The target is the DUF2845 domain-containing protein from Hahella.

Target sequence: MVLSSGVKRLTLALLLCSVSASSWALRCGKDLVSESDLDYEVQAKCGPPEHISLIGYGLTDDKTREFKIERWIYRQPNKTLFILQFEAGKLVDISWKRAP
Starting binder sequence: SIPEMIERAARMLIELANKFERGEGTDADIQRTQRQIERVRAAIAASPPDLDYDQMLLNLELRLAAIKAEGPRASKASLAKHRKNARKILDFLQ

Here is the predicted structure of the unmutated complex.
């Protein structure tokens, strides 16, 4: 019987490499939000965003499906803005800027 | 000053990513960058609380940790993202 152990190890290695590599993080109180967090997890940690914009759609790698691209705006007490970009409900980018 | 120390750390992270992309990155480069980030941490700890400095320090630490973990195997795409994220700190400081 051919074992599938090699496939499991390859899958785990790929997942581990992709998750940890290049995340920006945002602290919300005692919680930490990072890239790959899901939209409901971000709301649980940071509360509702001040604003949500649908900014476009992307295509899956095989080009068979569209997914939403959203930007969420969070404002800190010192007025600094954090701009969170979601693709298919997954956090892919965190940017920040001073409020005007 | 704390902003100047943070700027230096962010620029050191960008240079570190450049060195690893060229295949020239060393443990010594990582250790120098780590020491600068520890100086930033100590300076922030000795100053009044500042939400922006806390976010900058967090992300300086995350960038270095990621580069250390990837080591020589880091992809061009990953290293480009590390530079982009370090650049966000510099852009905020200007």
């Amino acid at each position: 019987m051919v074992l599938s152990s090699g496939v499991k190890r390859l899958t785990l290695a790929l997942l581990l490499c992709s998750v940890s590599a290049s995340s920006w993080a945002l602290r919300c109180g005692k919680d930490l939000v990072s890239e790959s967090d899901l939209d409901y997890e971000v709301q649980a940690k940071c509360g509702p965003p001040e604003h949500i914009s649908l900014i476009g759609y992307g295509l899956t790698d095989d080009k068979t499906r569209e997914f939403k691209i959203e930007r969420w705006i969070y404002r800190q007490p010192n007025k600094t803005l954090f701009i969170l970009q979601f693709e298919a409900g997954k956090l892919v980018d965190i940017s920040w800027k001073r409020a005007p | 000053s704390i902003p100047e120390m943070i700027e230096r750390a962010a620029r050191m992270l960008i240079e570190l990513a450049n060195k690893f992309e060229r295949g020239e990155g060393t443990d010594a480069d990582i250790q120098r960058t780590q020491r600068q980030i520890e100086r930033v941490r100590a300076a922030i700890a000795a100053s009044p609380p500042d939400l922006d400095y806390d976010q900058m320090l967090l992300n300086l630490e995350l960038r270095l940790a990621a580069i250390k973990a990837e080591g020589p195997r880091a992809s061009k795409a990953s290293l480009a993202k590390h530079r982009k994220n370090a650049r966000k700190i510099l852009d905020f400081l200007q």

Every structure and every binding outcome described here is computed; none has been measured in the laboratory.

## Mutant 1: R63→I, F92→W

Upon R63→I and F92→W, the complex with the target is predicted to form more readily, and this mutant becomes the best design so far. Position 63 is in helix 3 of the binder, where R63 lies against the target's S22 and hydrogen-bonds to the backbone of S23. I63 gives up that bond and rests on S23 and W24 instead. In helix 4, F92 touches the target's T80, W96, K97 and R98, while W92 covers F82 and W96. Trading a charged side chain for a greasy one beside W24 may help, but the two mutations are not separated here.

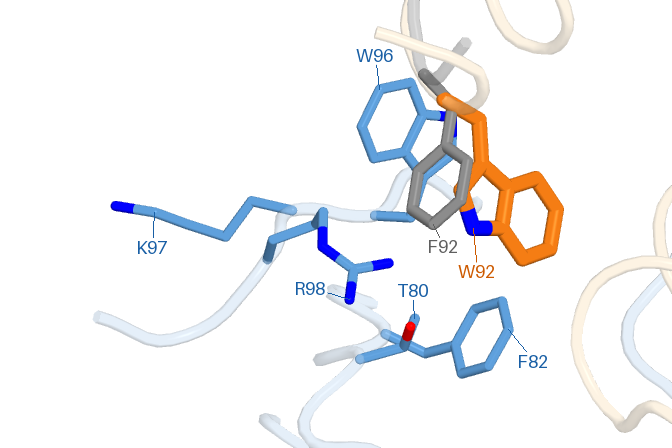
Close-up of F92→W, with the old side chain in gray, the new one in orange and the target's T80, F82, W96, K97 and R98 in blue. Here and below, any dashes link polar atoms that lie close in one sampled model; some don't hold up in repeat predictions, and the text doesn't count them.

## Mutant 2: N85→H

Assuming the binder acquires N85→H, the complex with the target is predicted to be more stable, so H85 is carried forward in the best design so far. Position 85 is in helix 4. Both N85 and H85 hydrogen-bond to the target's S23 and lie against W24. Nearby, the binder's K81 loses its salt bridge with the target's E35, while K88 gains a hydrogen bond to S95. The contacts do not clearly account for the gain; one possibility is that the aromatic ring of histidine suits W24 better than the smaller asparagine does.

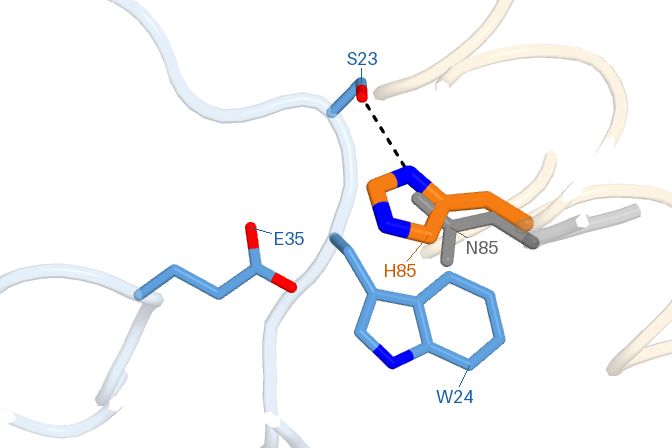
Close-up of N85→H beside the target's S23, W24 and E35.

## Mutant 3: Q31→E

What is modeled in this case is Q31→E, and it appears to leave binding to the target essentially unaffected. The best design so far keeps Q31. This residue is in helix 2, and neither glutamine nor glutamate there holds a lasting contact with the target. The mutation adds a negative charge, but probably too far from the interface to matter much.

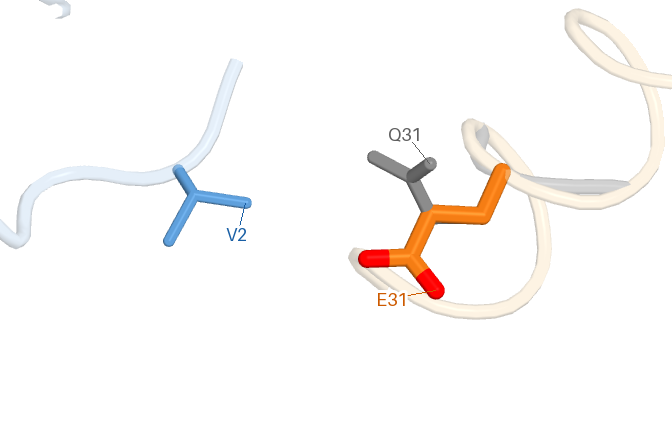
Close-up of Q31→E, with the old binder laid onto the new pose and the target's V2 drawn.

## Mutant 4: N59→Q, I63→Q

Upon N59→Q and I63→Q, the complex with the target is predicted to form far less readily, and the best design so far stands. Both positions are in helix 3. N59 rests on the target's W24 and hydrogen-bonds to the backbone of A25; Q59 keeps the hydrogen bond but loses W24. At position 63, isoleucine and glutamine both touch S23. A polar side chain in place of a greasy one at 63 may contribute to the loss, as may the missing W24 contact, but this pair cannot apportion the blame.

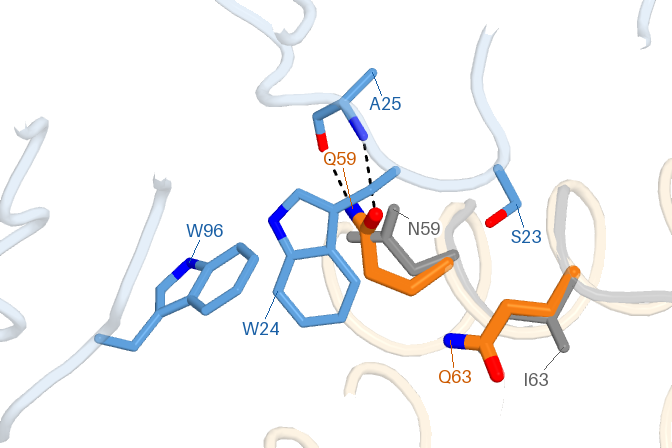
Close-up of N59→Q and I63→Q near the target's S23, W24, A25 and W96.

## Mutant 5: E7→K

Assuming the binder acquires E7→K, the complex with the target is predicted to be about as stable as before, and the mutation is not carried forward. E7 is in helix 1, and neither it nor K7 contacts the target. Even a full reversal of charge seems to count for little at this distance from the interface.

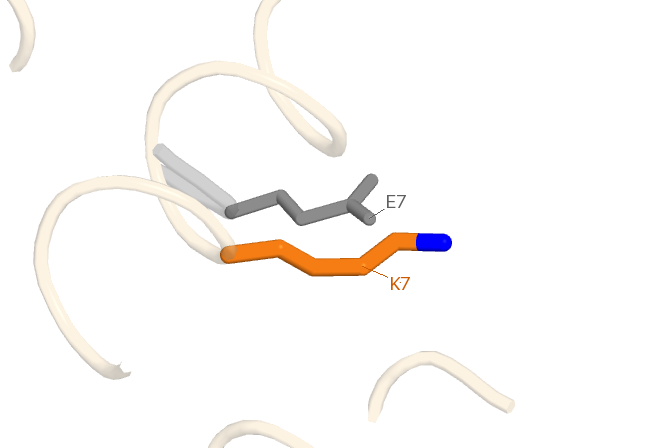
Close-up of E7→K, where no target residue is near enough to be drawn.

## Mutant 6: N59→F

What is modeled in this case is N59→F, and it appears to impair binding to the target severely. The best design so far keeps N59, which in helix 3 combines contact with the target's W24 and a hydrogen bond to the backbone of A25. F59 lies against both W24 and A25, but its side chain cannot hydrogen-bond. The binder's Q55 turns to the backbone of A25, which evidently does not make up for the change. The likely cost is that lost polar contact.

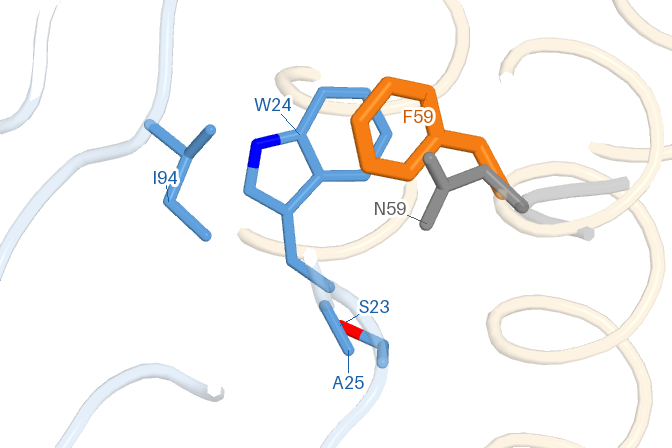
Close-up of N59→F beside the target's S23, W24, A25 and I94.

## Mutant 7: L51→I, L62→V

Upon L51→I and L62→V, the complex with the target is predicted to form about as readily, so the best design so far is unchanged. Both positions are in helix 3. L51 rests on the target's P77, and I51 reaches P77 and N78. L62 touches S23 and A25, whereas the smaller V62 touches only S23. All four side chains are greasy, which may be why the pair is tolerated.

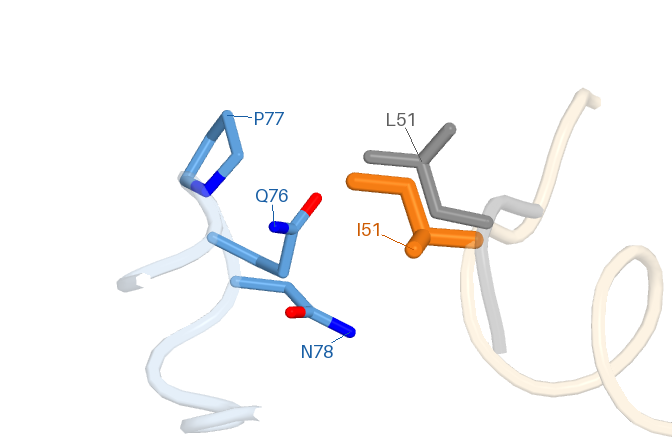
Close-up of L51→I near the target's Q76, P77 and N78.

## Mutant 8: L58→M, L62→F

Assuming the binder acquires L58→M and L62→F, the complex with the target is predicted to be less stable, and neither mutation is carried forward. In helix 3, L58 touches the target's A25 and L32, and M58 adds R27. L62 touches S23 and A25, and F62 adds L32. The contacts therefore grow while the prediction worsens, so they do not explain the result. The extra bulk of phenylalanine may be hard to accommodate, but the mutations are not separated.

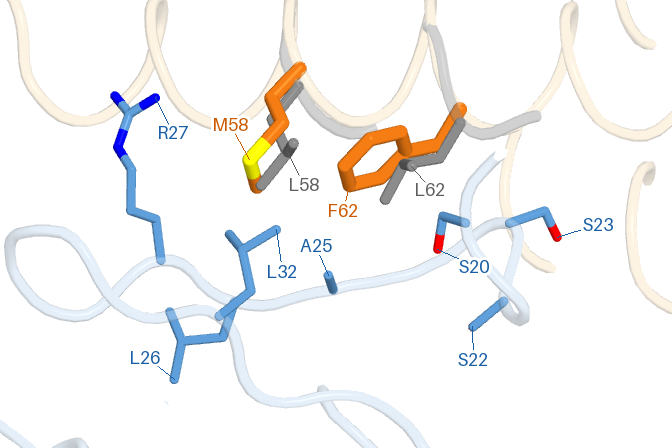
Close-up of L58→M and L62→F near the target's S20, S22, S23, A25, L26, R27 and L32.

## Mutant 9: I63→S

What is modeled in this case is I63→S, and it appears to impair binding to the target severely. The best design so far retains I63. This helix 3 residue rests on the target's S23, whereas the short S63 makes only marginal contact with S23 and W24. The binder's H82 and H85 also lose their hydrogen bonds to S23. With a single mutation, the loss belongs to position 63, and the likely cause is the removal of greasy bulk.

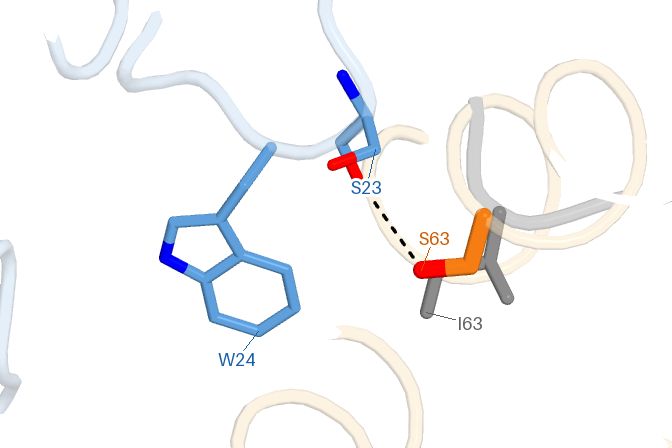
Close-up of I63→S beside the target's S23 and W24.

## Mutant 10: N59→I

Upon N59→I, the complex with the target is predicted to form far less readily, and N59 stays in the best design so far. In helix 3, N59 lies against the target's W24 and hydrogen-bonds to the backbone of A25. For I59 the model does not settle on a trustworthy placement, so its contacts cannot be read. Isoleucine, like phenylalanine, has no side-chain group able to form that hydrogen bond, which may be the reason.

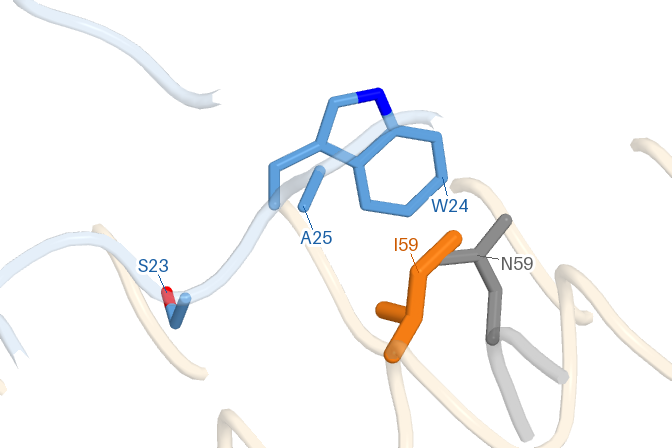
Close-up of N59→I near the target's S23, W24 and A25.

## Mutant 11: A86→L, W92→F

Assuming the binder acquires A86→L and W92→F, the complex with the target is predicted to be more stable, and this mutant becomes the best design so far. Both positions are in helix 4. Neither A86 nor L86 contacts the target. W92 covers the target's F82 and W96, and its backbone hydrogen-bonds to R98; F92 gives up that bond and F82 but touches T80, W96, K97 and R98. The broader set of contacts at 92 may help, though any share due to L86 remains unknown.

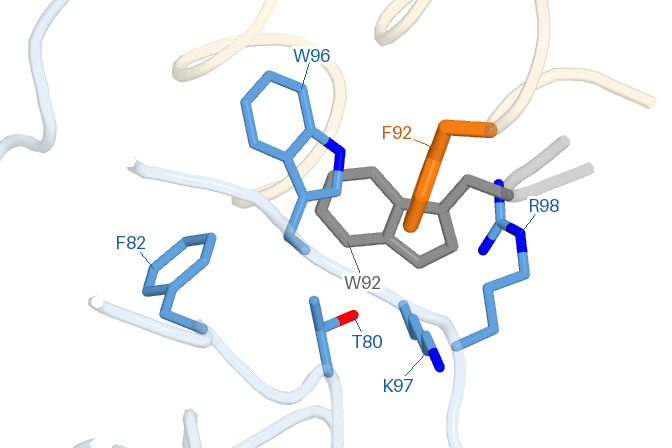
Close-up of W92→F among the target's T80, F82, W96, K97 and R98.

## Mutant 12: L62→Q, I63→Q

What is modeled in this case is L62→Q together with I63→Q, and the pair appears to impair binding to the target severely. The best design so far keeps both greasy residues of helix 3. L62 rests on the target's S23, and I63 on S23 and W24. Q62 still touches S23 and gains a hydrogen bond to the backbone of A25; Q63 still touches W24 and gains one to the backbone of S23. These new bonds evidently do not compensate, perhaps because two greasy side chains have become polar.

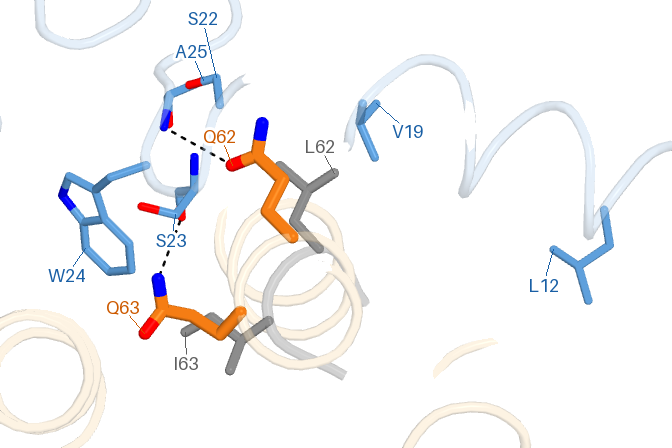
Close-up of L62→Q and I63→Q near the target's L12, V19, S22, S23, W24 and A25.

## Mutant 13: N59→W

Upon N59→W, the complex with the target is predicted to form about as readily, so the best design so far keeps N59. From helix 3, N59 touches the target's W24 and hydrogen-bonds to the backbone of A25. W59 does both and also lies against F82 and W96. Unlike phenylalanine or isoleucine, tryptophan can hydrogen-bond through its side chain, which may explain why it is tolerated. The added contacts bring no clear gain.

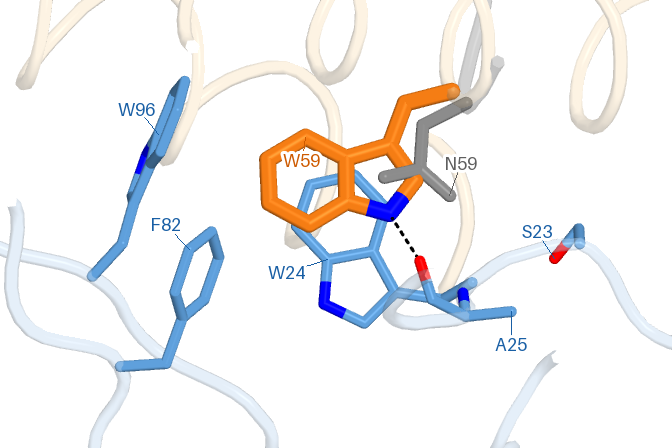
Close-up of N59→W among the target's S23, W24, A25, F82 and W96.

## Mutant 14: L58→I, F92→V

Assuming the binder acquires L58→I and F92→V, the complex with the target is predicted to be far less stable, and the best design so far stands. In helix 3, L58 rests on the target's L32, and I58 touches R27 as well. In helix 4, F92 touches T80, W96, K97 and R98, but V92 reaches only W96 and R98. The smaller, non-aromatic side chain at 92 is a plausible cause, although L58→I came with it.

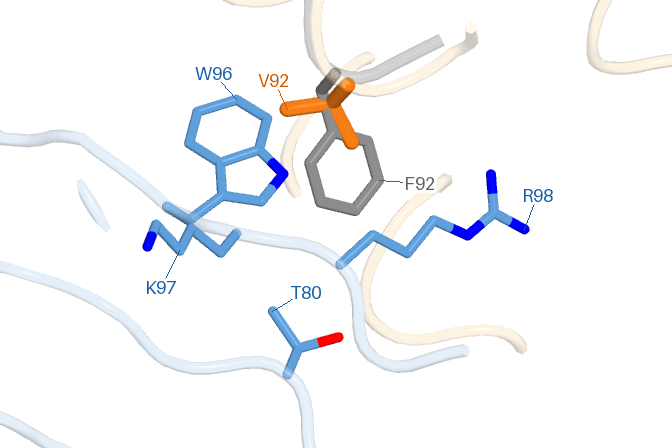
Close-up of F92→V beside the target's T80, W96, K97 and R98.

## Mutant 15: F92→I

What is modeled in this case is F92→I, and it appears to impair binding to the target severely. The best design so far keeps F92. I92, at the same place in helix 4, still touches the target's W96, K97 and R98 but loses T80, and the binder's L51 loses N78. Here position 92 is changed alone. Isoleucine is greasy, so the loss suggests that an aromatic ring matters at this spot.

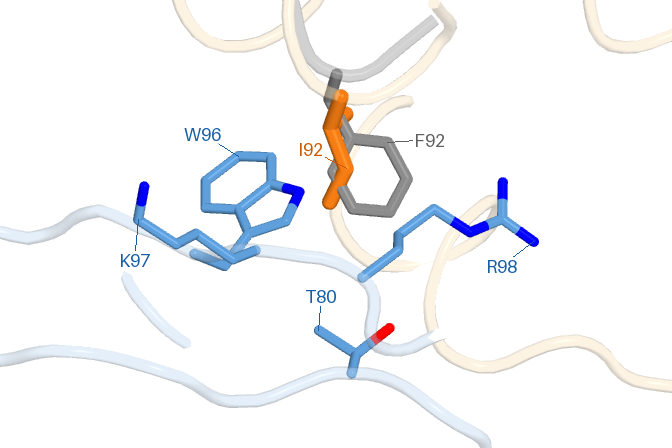
Close-up of F92→I beside the target's T80, W96, K97 and R98.

## Mutant 16: R11→H, S47→G

Upon R11→H and S47→G, the complex with the target is predicted to form about as readily, and neither mutation is carried forward. Position 11 is in helix 1 and position 47 in a loop. None of the old or new residues contacts the target, which probably explains the small effect.

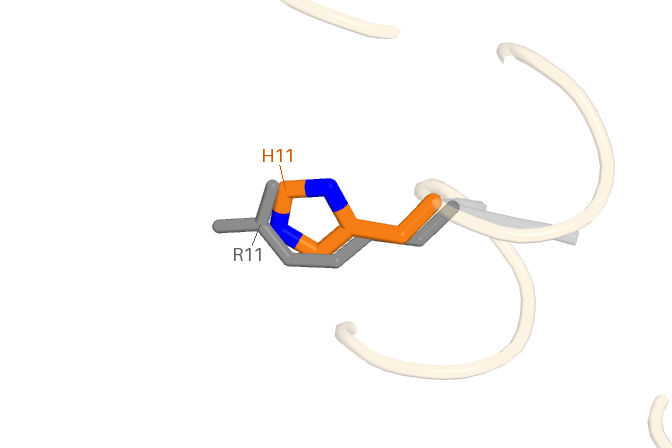
Close-up of R11→H, where no target residue is near enough to be drawn.

## The final design

The overall best is the mutant that gained A86→L and W92→F. It differs from the start by R63→I, N85→H and A86→L, with F92 back in place, and is predicted to bind far better than the start.

Final binder sequence: SIPEMIERAARMLIELANKFERGEGTDADIQRTQRQIERVRAAIAASPPDLDYDQMLLNLELILAAIKAEGPRASKASLAKHRKHLRKILDFLQ

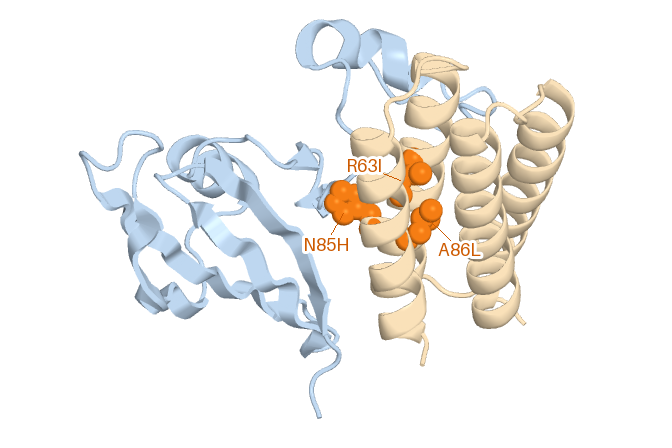
The whole final complex, with the target in pale blue, the binder in pale orange and the side chains that differ from the start as orange spheres.

## What this target wants from a binder

The predictions favor a binder that sets helices 3 and 4 against the target's W24 and W96. Position 63 wants a greasy side chain: serine alone is heavily penalized, and glutamine fails in both pairs that include it. Position 59 wants contact with W24 plus a side-chain hydrogen bond to the backbone of A25. Asparagine and tryptophan provide both; phenylalanine and isoleucine are poor choices. Position 92 favors phenylalanine over isoleucine, and probably over valine; tryptophan's standing is less certain, since it was only ever exchanged alongside another mutation.

At position 62, leucine is the safe choice. Valine is tolerated alongside L51→I, while phenylalanine and glutamine appear only in losing pairs. Histidine is favored over asparagine at 85. K88, never varied, pairs its positive charge with the target's D93 and seems worth keeping. Changes at positions 7, 11, 31 and 47, away from the target, are predicted to matter little. Above all, extra contacts or hydrogen bonds do not guarantee a better prediction.